The target is a barstar (barnase inhibitor) domain-containing protein from Oxalobacteraceae.

Target sequence: MKTYQLDCSQISLEDHFWQLYLETVRPDGAEYFGRNLSAFRDAVSGGGPGWPGECRITVVNTENLQRREEQFFSGFQRIARELAEYSGVSIVFE

Starting nanobody binder, numbered sequentially rather than by an antibody scheme: QVQLQESGGGLVQPGGSLRLSCAASGSVSSIYFMGWYRQPPGKQREWVATINKIGYTNYADSVKGRFAISRDNAKNTVYLQMNDLKPEDTAVYYCNAGVGSEKSWGQGTQVTVSS

The predicted pose of the binder on its target:
């Protein structure tokens, strides 16, 4: 199973987070990925553009992102929990 | 180790309908989703629709309201019902499945919408 680490130490805005995701994971269909929570949920749950494959993603150093983009970060955490049961993508926060 | 076999393509007039089928075989219990992409003449392959293993469906904007994806779990087969077809729907349609870290692809079936 592939593993990825998203180090958010230099990430404070949502769009920068999506760029980190795309550069780290290099998912299928990256050029068509919508760079928002809805697009991410669709990609992971249903295999549209941006699907990372079966994997574990560890997200670290999120303090600035959480502070600056609170609604985005809360939404991302909720999607991670929702996907845990069926998607083959495990997202863990440290 | 998933094999996908499409069927149902053909020639149809604008406004007509077709139903595509994609039967999966092999390690089918490992499939996270199945769906359809299409490749129009001279263009890159583009996503059309997906259905995941808990039944959620999603569609590209260009086909919403006209296409419907469904699944027969007993047959490990997905269907794409295509209604109100337009010339711009002309493409080779590929079934795909998400298995492990990769997608599996079928061989494609030609859909041509022409007067």
């Amino acid at each position: 199973m592939k593993t990825y680490q998203l180090d958010c130490s230099q990430i404070s805005l949502e769009d920068h987070f999506w760029q980190l995701y795309l550069e780290t994971v290099r998912p299928d269909g990256a050029e068509y990925f919508g760079r928002n929570l809805s697009a991410f949920r669709d990609a992971v749950s249903g295999g549209g553009p941006g699907w990372p494959g079966e994997c574990r993603i560890t997200v670290v150093n999120t303090e600035n992102l959480q502070r600056r983009e609170e609604q985005f970060f809360s939404g991302f955490q909720r999607i991670a929990r929702e996907l845990a049961e069926y998607s083959g993508v495990s997202i863990v926060f440290e | 180790q998933v094999q996908l076999q499409e069927s149902g393509g053909g020639l149809v007039q604008p406004g007509g309908s077709l139903r595509l089928s994609c039967a999966a075989s092999g390690s089918v219990s490992s499939i996270y989703f199945m769906g359809w992409y299409r490749q129009p003449p001279g263009k890159q392959r583009e996503w059309v629709a997906t259905i995941n293993k808990i039944g959620y469906t999603n569609y590209a904007d260009s086909v919403k309201g006209r296409f419907a994806i469904s699944r027969d779990n007993a047959k490990n087969t997905v269907y794409l019902q295509m209604n109100d077809l337009k010339p711009e729907d002309t493409a080779v349609y590929y079934c795909n499945a998400g298995v492990g870290s990769e997608k599996s692809w079928g061989q494609g079936t030609q859909v041509t919408v022409s007067s």

Every structure here, and every verdict on whether binding rises, falls or holds, is computed rather than measured.

Q: The starting design is the first template, meaning the best design so far. Its Phe33, in CDR1, packs against target Gly46, Gly47 and Trp51, and its Asn52, in CDR2, rests on target Ser45 and hydrogen-bonds to that backbone. Does F33D+N52L weaken or strengthen the predicted association?

A: It weakens it in the model, which finds no reliable pose. Burying a charge where a ring sat and removing a hydrogen bond could both be costly, but this variant cannot separate them.

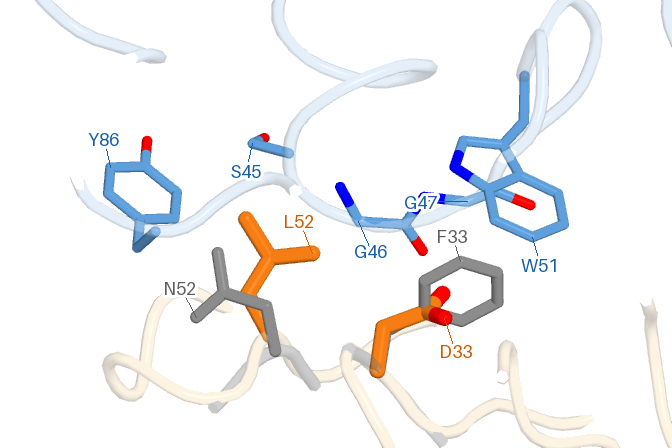
F33D+N52L laid onto the template's pose near target Ser45, Gly46, Gly47 and Trp51, with old side chains gray, new ones orange and target residues blue. These views use one predicted model apiece and draw its polar contacts as dashes; only those that persist from model to model count as bonds in the text.

Q: In the binder's CDR3, Ser101 grazes target Trp51, Gly53 and Glu54. Lys103 forms a salt bridge with target Asp28, hydrogen-bonds to the Gly47 backbone and lies against Trp51. Is S101G+K103R cause for concern?

A: Yes, binding is predicted to worsen, and the binder cannot be placed with confidence. Arginine keeps the charge, while glycine may make the loop too flexible, though this pair alone convicts neither.

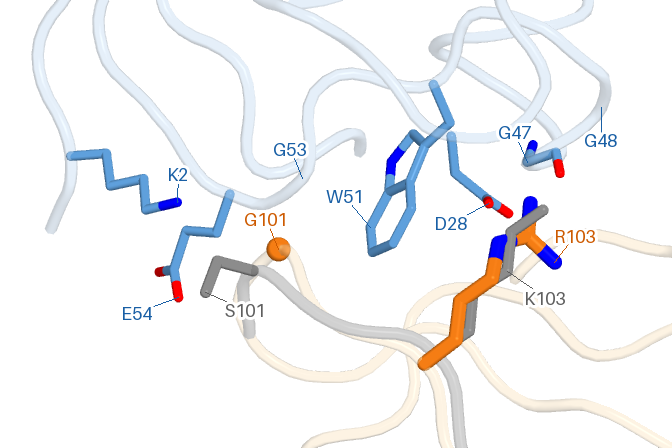
S101G+K103R laid onto the template's pose near target Asp28, Trp51, Gly53 and Glu54.

Q: Binder Tyr32, in CDR1, hydrogen-bonds to target Glu54 and packs against Glu54, Ser87 and Gly88. Its neighbor Phe33 covers target Gly46, Gly47 and Trp51. Is Y32F+F33K predicted to strengthen or weaken binding?

A: It is predicted to weaken it, and no dependable pose emerges. One mutation removes a hydrogen-bonding hydroxyl and the other replaces a flat ring with a charged chain, so either may contribute.

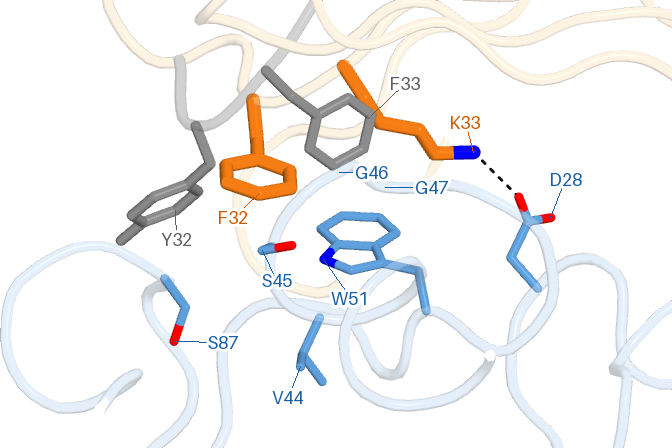
Y32F+F33K with target Gly46, Gly47, Trp51 and Ser87.

Q: Binder Gly100, in CDR3, makes a backbone-to-backbone hydrogen bond with target Glu54. Does G100F loosen or tighten the modelled association?

A: It loosens it, leaving the computed pose uncertain. Where two backbones approach this closely, there may be no room for a ring.

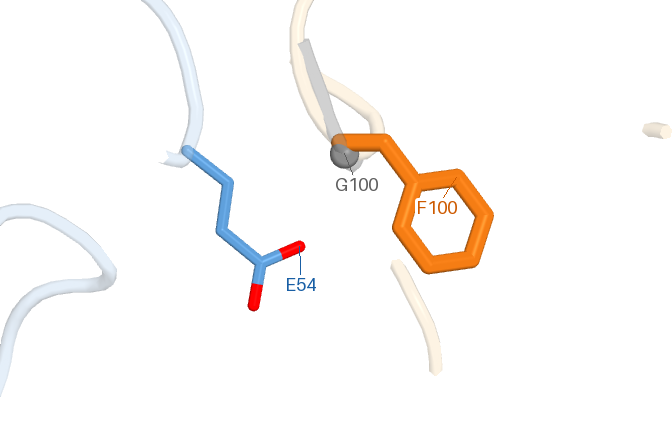
G100F beside target Glu54.

Q: Binder Phe33 lies over target Gly46, Gly47 and Trp51. Should one worry about F33Q?

A: Yes, predicted binding falls, with no convincing pose. Glycines leave their backbone exposed as a surface for a ring to lie on, and a flexible, polar glutamine probably covers it poorly.

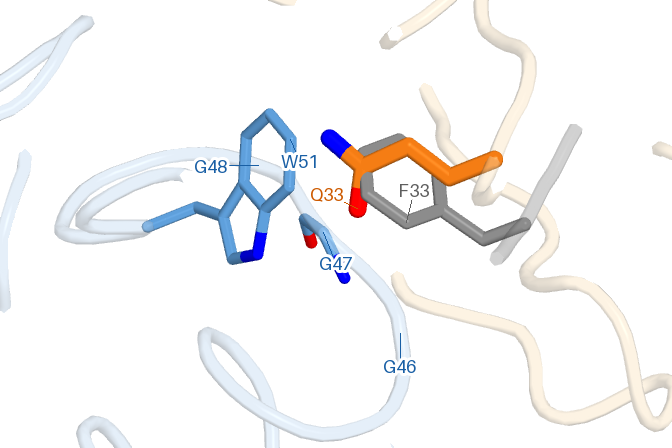
F33Q with target Gly46, Gly47, Gly48 and Trp51.

Q: Binder Asn52 bonds to the backbone of target Ser45, and binder Lys103 engages target Asp28, Gly47 and Trp51. Is N52S+K103I expected to strengthen or weaken binding?

A: It is expected to weaken it, and the binder's placement is unreliable. Isoleucine can make neither the salt bridge nor the side-chain hydrogen bond, and serine may fall short of target Ser45. Their separate costs are unknown.

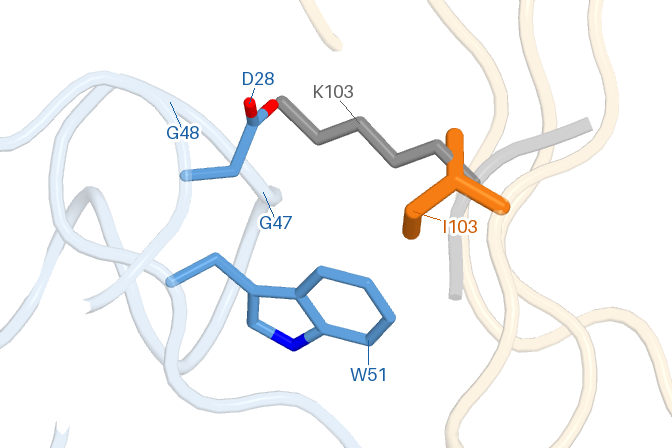
K103I laid onto the template's pose near target Asp28, Gly47, Gly48 and Trp51.

Q: Binder Gly100 pairs its backbone with that of target Glu54. Does G100I weaken or strengthen the predicted association?

A: It weakens it, and the model settles on no trustworthy pose. With both a ring and a branched chain faring poorly, the position probably needs glycine's small size or backbone freedom.

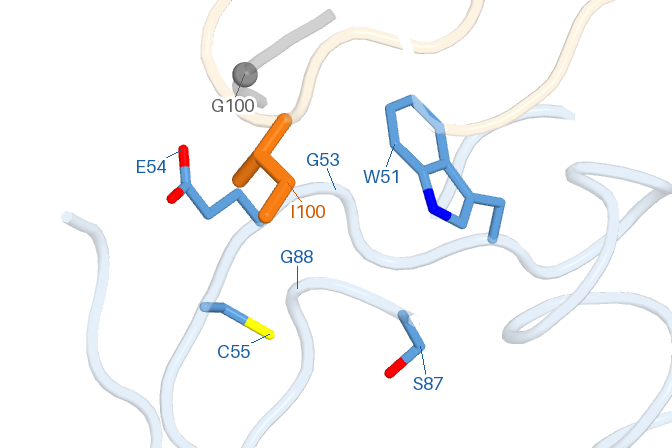
G100I laid onto the template's pose near target Gly53, Glu54 and Cys55.

Q: Binder Lys103 pairs with target Asp28, bonds to the Gly47 backbone and touches Trp51. Is K103R alone a worry?

A: No, it is predicted to enhance binding, and this variant becomes the template. Arg103 keeps those interactions, packs against target Asp28 and Gly47, and adds a hydrogen bond to the Gly48 backbone. Framework Trp47 of the binder also gains contact with target Asp42. Arginine's broad, flat guanidinium group likely serves the acid and the glycine loop together. This also points to S101G as the liability in the earlier pair.

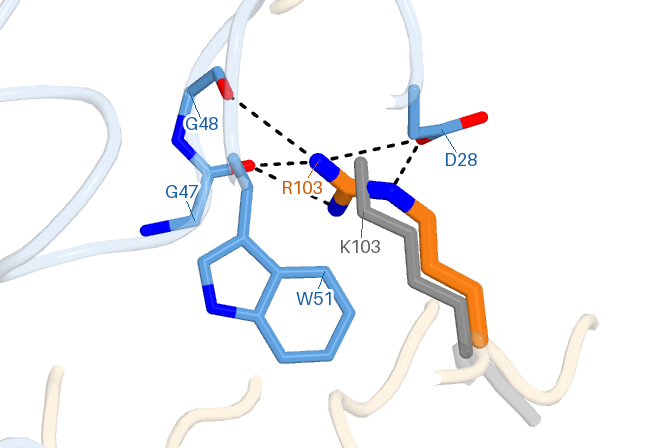
K103R with target Asp28, Gly47, Gly48 and Trp51.

Q: In the new template, Phe33 packs against target Gly46, Gly47 and Trp51, and Ser101 against target Gly53. Is F33N+S101N predicted to strengthen or weaken binding?

A: It is predicted to weaken it greatly, with no credible pose. Losing the ring is a plausible cause, given F33Q, but the share due to S101N is unknown.

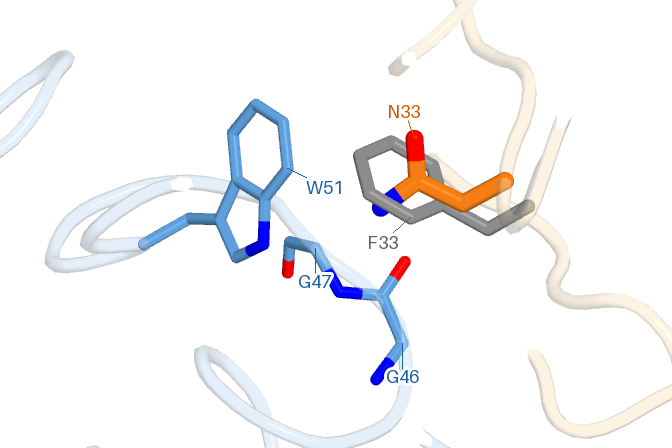
F33N with target Gly46, Gly47 and Trp51.

Q: Binder Ser101 rests on target Gly53. Does S101W weaken or strengthen the modelled association?

A: It weakens it sharply, and the predicted pose is unreliable. No contacts are available to explain this, but a wide, rigid indole may not fit beside the target's backbone.

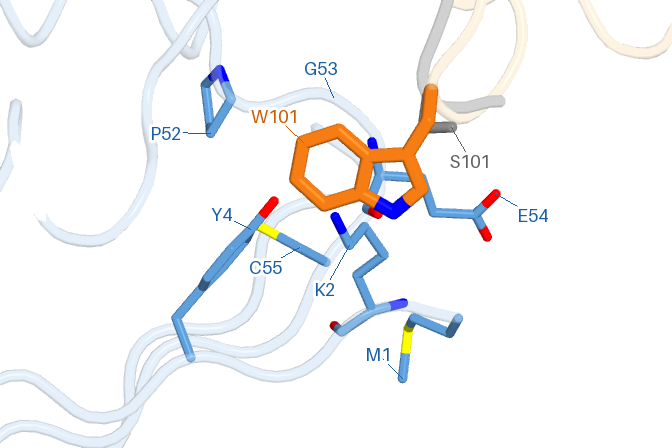
S101W laid onto the template's pose near target Lys2, Tyr4, Gly53 and Glu54.

Q: Binder Ser101 still packs only against target Gly53. Should S101R raise concern?

A: No, predicted binding improves, and S101R joins K103R in the template. Arg101 packs against target Lys2 and Glu54 and hydrogen-bonds to Tyr4 and to the backbones of Pro52 and Glu54. Its slender, flexible chain apparently delivers hydrogen-bond donors to partners that serine cannot reach.

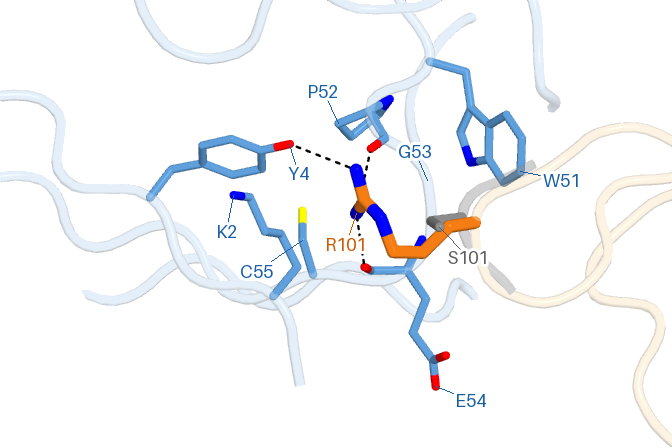
S101R with target Lys2, Tyr4, Pro52 and Glu54.

Q: Binder Tyr32 hydrogen-bonds to target Glu54 and lies against Glu54, Ser87 and Gly88. Is Y32R expected to strengthen or weaken binding?

A: It is expected to weaken it greatly. Arg32 forms a salt bridge with target Glu54 and touches Ser87, but the packing against Glu54 and Gly88 is gone, and binder Trp47 loses target Asp42. An exposed charge pair seems a poor exchange for the ring's fit.

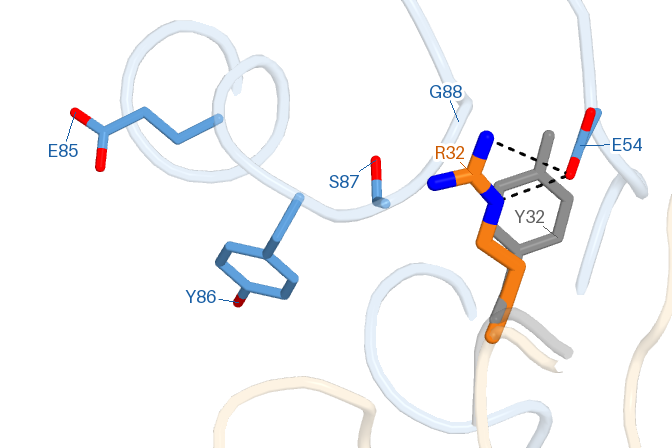
Y32R with target Glu54, Ser87 and Gly88.

Q: The template keeps Tyr32, bonded to target Glu54 and nestled against Ser87 and Gly88. Does Y32K weaken or strengthen the predicted association?

A: It weakens it in the model. Lys32 makes a salt bridge with target Glu54 but retains none of the packing, again suggesting that opposite charge cannot replace shape here.

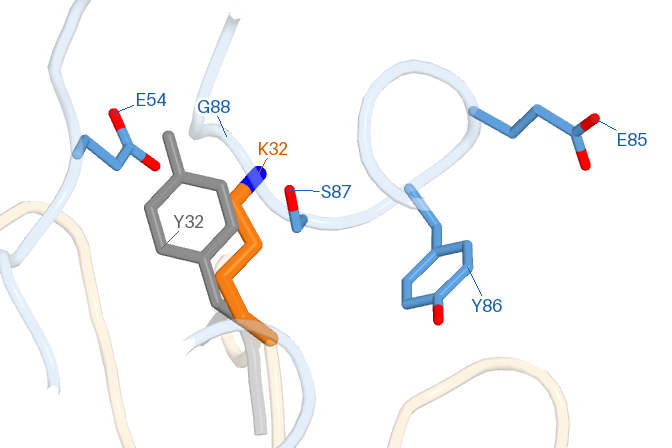
Y32K with target Glu54, Ser87 and Gly88.

Q: Binder Arg101 packs against target Lys2 and Glu54 and bonds to Tyr4 and the Pro52 and Glu54 backbones. Is there reason to worry about R101V?

A: Yes, binding is predicted to be much worse. Val101 only brushes target Trp51, Gly53 and Glu54, being too short and nonpolar to reproduce those bonds. Target Gly47 also loses a backbone hydrogen bond from binder Tyr37 and packing from binder Arg103, which suggests that Arg101 helps seat the surrounding interface.

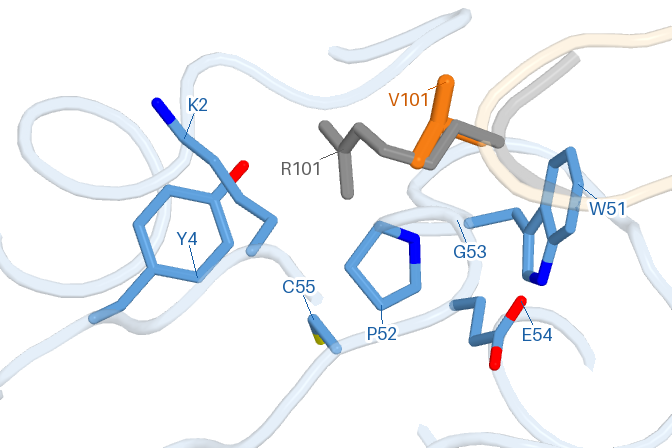
R101V with target Lys2, Tyr4, Pro52 and Glu54.

Q: Binder Glu102, in CDR3, makes only glancing contact with target Trp51. Is E102S predicted to strengthen or weaken binding?

A: It is predicted to weaken it. Ser102 grazes target Trp51 just as lightly, so the local contacts do not explain the result. Elsewhere, binder Gln44, Trp47 and Asn52 lose packing against target Tyr32, Asp42 and Tyr86, respectively, hinting at a shift in how the binder sits.

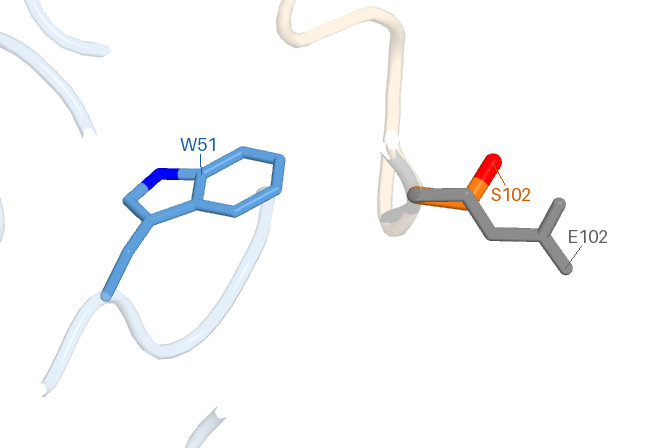
E102S beside target Trp51.

Q: Binder Tyr32 offers its hydroxyl to target Glu54 and its ring to Glu54, Ser87 and Gly88. Does Y32F alone loosen or tighten the modelled association?

A: It loosens it in the prediction. Phe32 packs against the same target residues but cannot make the hydrogen bond, so the hydroxyl appears to matter in its own right.

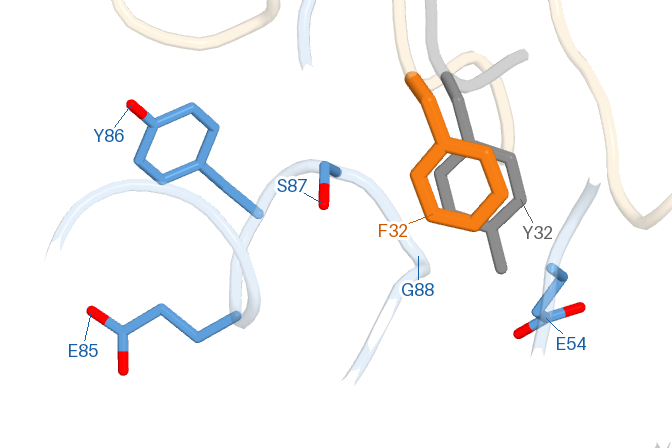
Y32F with target Glu54, Ser87 and Gly88.

Q: In the binder's CDR2, Thr50 packs against target Gly46 and bonds to its backbone, while Asn58 hydrogen-bonds to target Ser45 in the current template. Is T50A+N58S cause for concern?

A: No, it is predicted to enhance binding greatly, and both mutations enter the template. Ala50 still packs against target Gly46, while Ser58 only skims Asp42, Ser45 and Gly46. Both original hydrogen bonds disappear, as does binder Asn52's packing against target Tyr86. In exchange, binder Trp47 bonds to the target's Gly46 backbone, binder Phe33 reaches target Ser45, and binder Tyr56 packs against target Arg41. Smaller side chains may let these aromatic neighbors settle against the target's helix, although neither mutation can be credited separately.

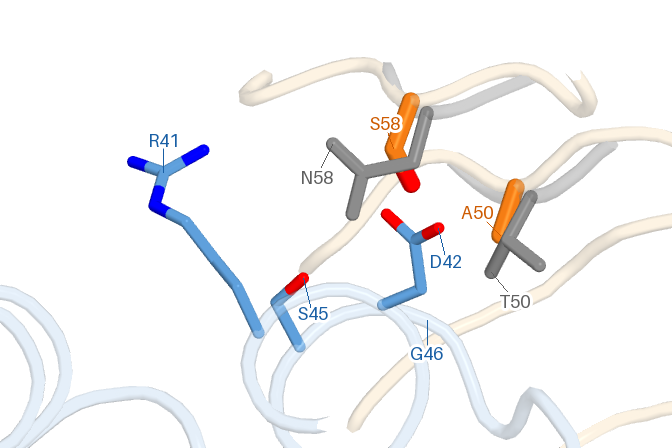
T50A+N58S with target Arg41, Asp42, Ser45 and Gly46.

Q: In this template, Tyr32 still bonds to target Glu54 and packs against Glu54, Ser87 and Gly88. Is Y32V expected to strengthen or weaken binding?

A: It is expected to weaken it. Val32 makes no lasting contact with the target, and binder Phe33 loses target Ser45. Valine probably lacks the reach, and the tyrosine may also help position its neighbor.

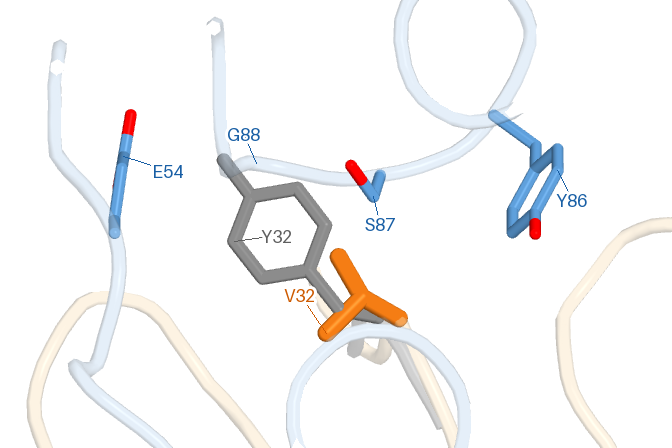
Y32V with target Glu54, Ser87 and Gly88.

Q: Binder Phe33 covers target Ser45, Gly46, Gly47 and Trp51. Binder Arg103 pairs with target Asp28, bonds to the Gly47 backbone and packs against Gly47 and Trp51. Does F33I+R103F weaken or strengthen the predicted association?

A: It weakens it severely in the model, leaving no reliable pose. Isoleucine lacks a flat face and phenylalanine cannot pair with an acid, so both may contribute.

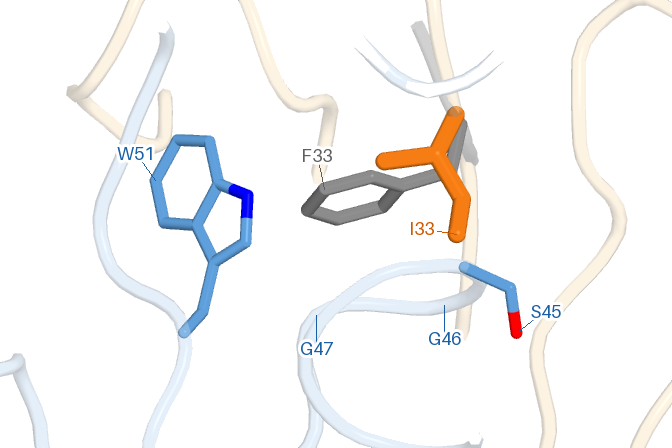
F33I laid onto the template's pose near target Ser45, Gly46, Gly47 and Trp51.

The best design overall carries T50A+N58S+S101R+K103R. It is predicted to bind far better than the starting design, with a confidently modelled interface.

Final sequence: QVQLQESGGGLVQPGGSLRLSCAASGSVSSIYFMGWYRQPPGKQREWVAAINKIGYTSYADSVKGRFAISRDNAKNTVYLQMNDLKPEDTAVYYCNAGVGRERSWGQGTQVTVSS

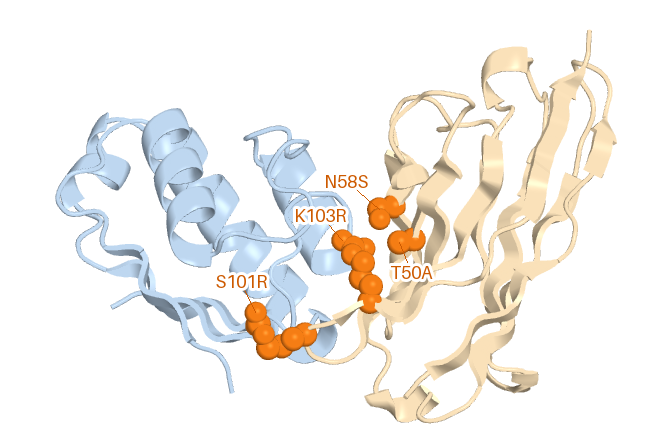
The whole final complex, with the target pale blue, the binder pale orange and side chains that differ from the start as orange spheres.

Against this target, the predictions favor a binder that covers the glycine-rich stretch from Ser45 to Trp51 with aromatic rings and offers hydrogen bonds to its exposed backbone. Binder Phe33 and Trp47 supply the packing, and binder Tyr37, Trp47 and Arg103 the bonds. Small residues at binder positions 50 and 58, tested only together, appear to help the rings settle, with binder Tyr56 meeting target Arg41.

Around target Glu54, the predictions favor tyrosine at binder position 32, for both ring and hydroxyl, and glycine at 100, for a close backbone approach. Arginine is preferred at binder position 101, reaching target Tyr4 and the Pro52 and Glu54 backbones, and at 103, pairing with target Asp28. Binder Glu102 seems worth keeping despite its slight contact.

The predictions argue against trading the binder's ring at 32 or 33 for a charged, polar or aliphatic side chain, adding bulk at 100, or placing tryptophan or valine at 101. Hydrophobic residues at 103 also look unfavorable, though they appear only alongside other mutations.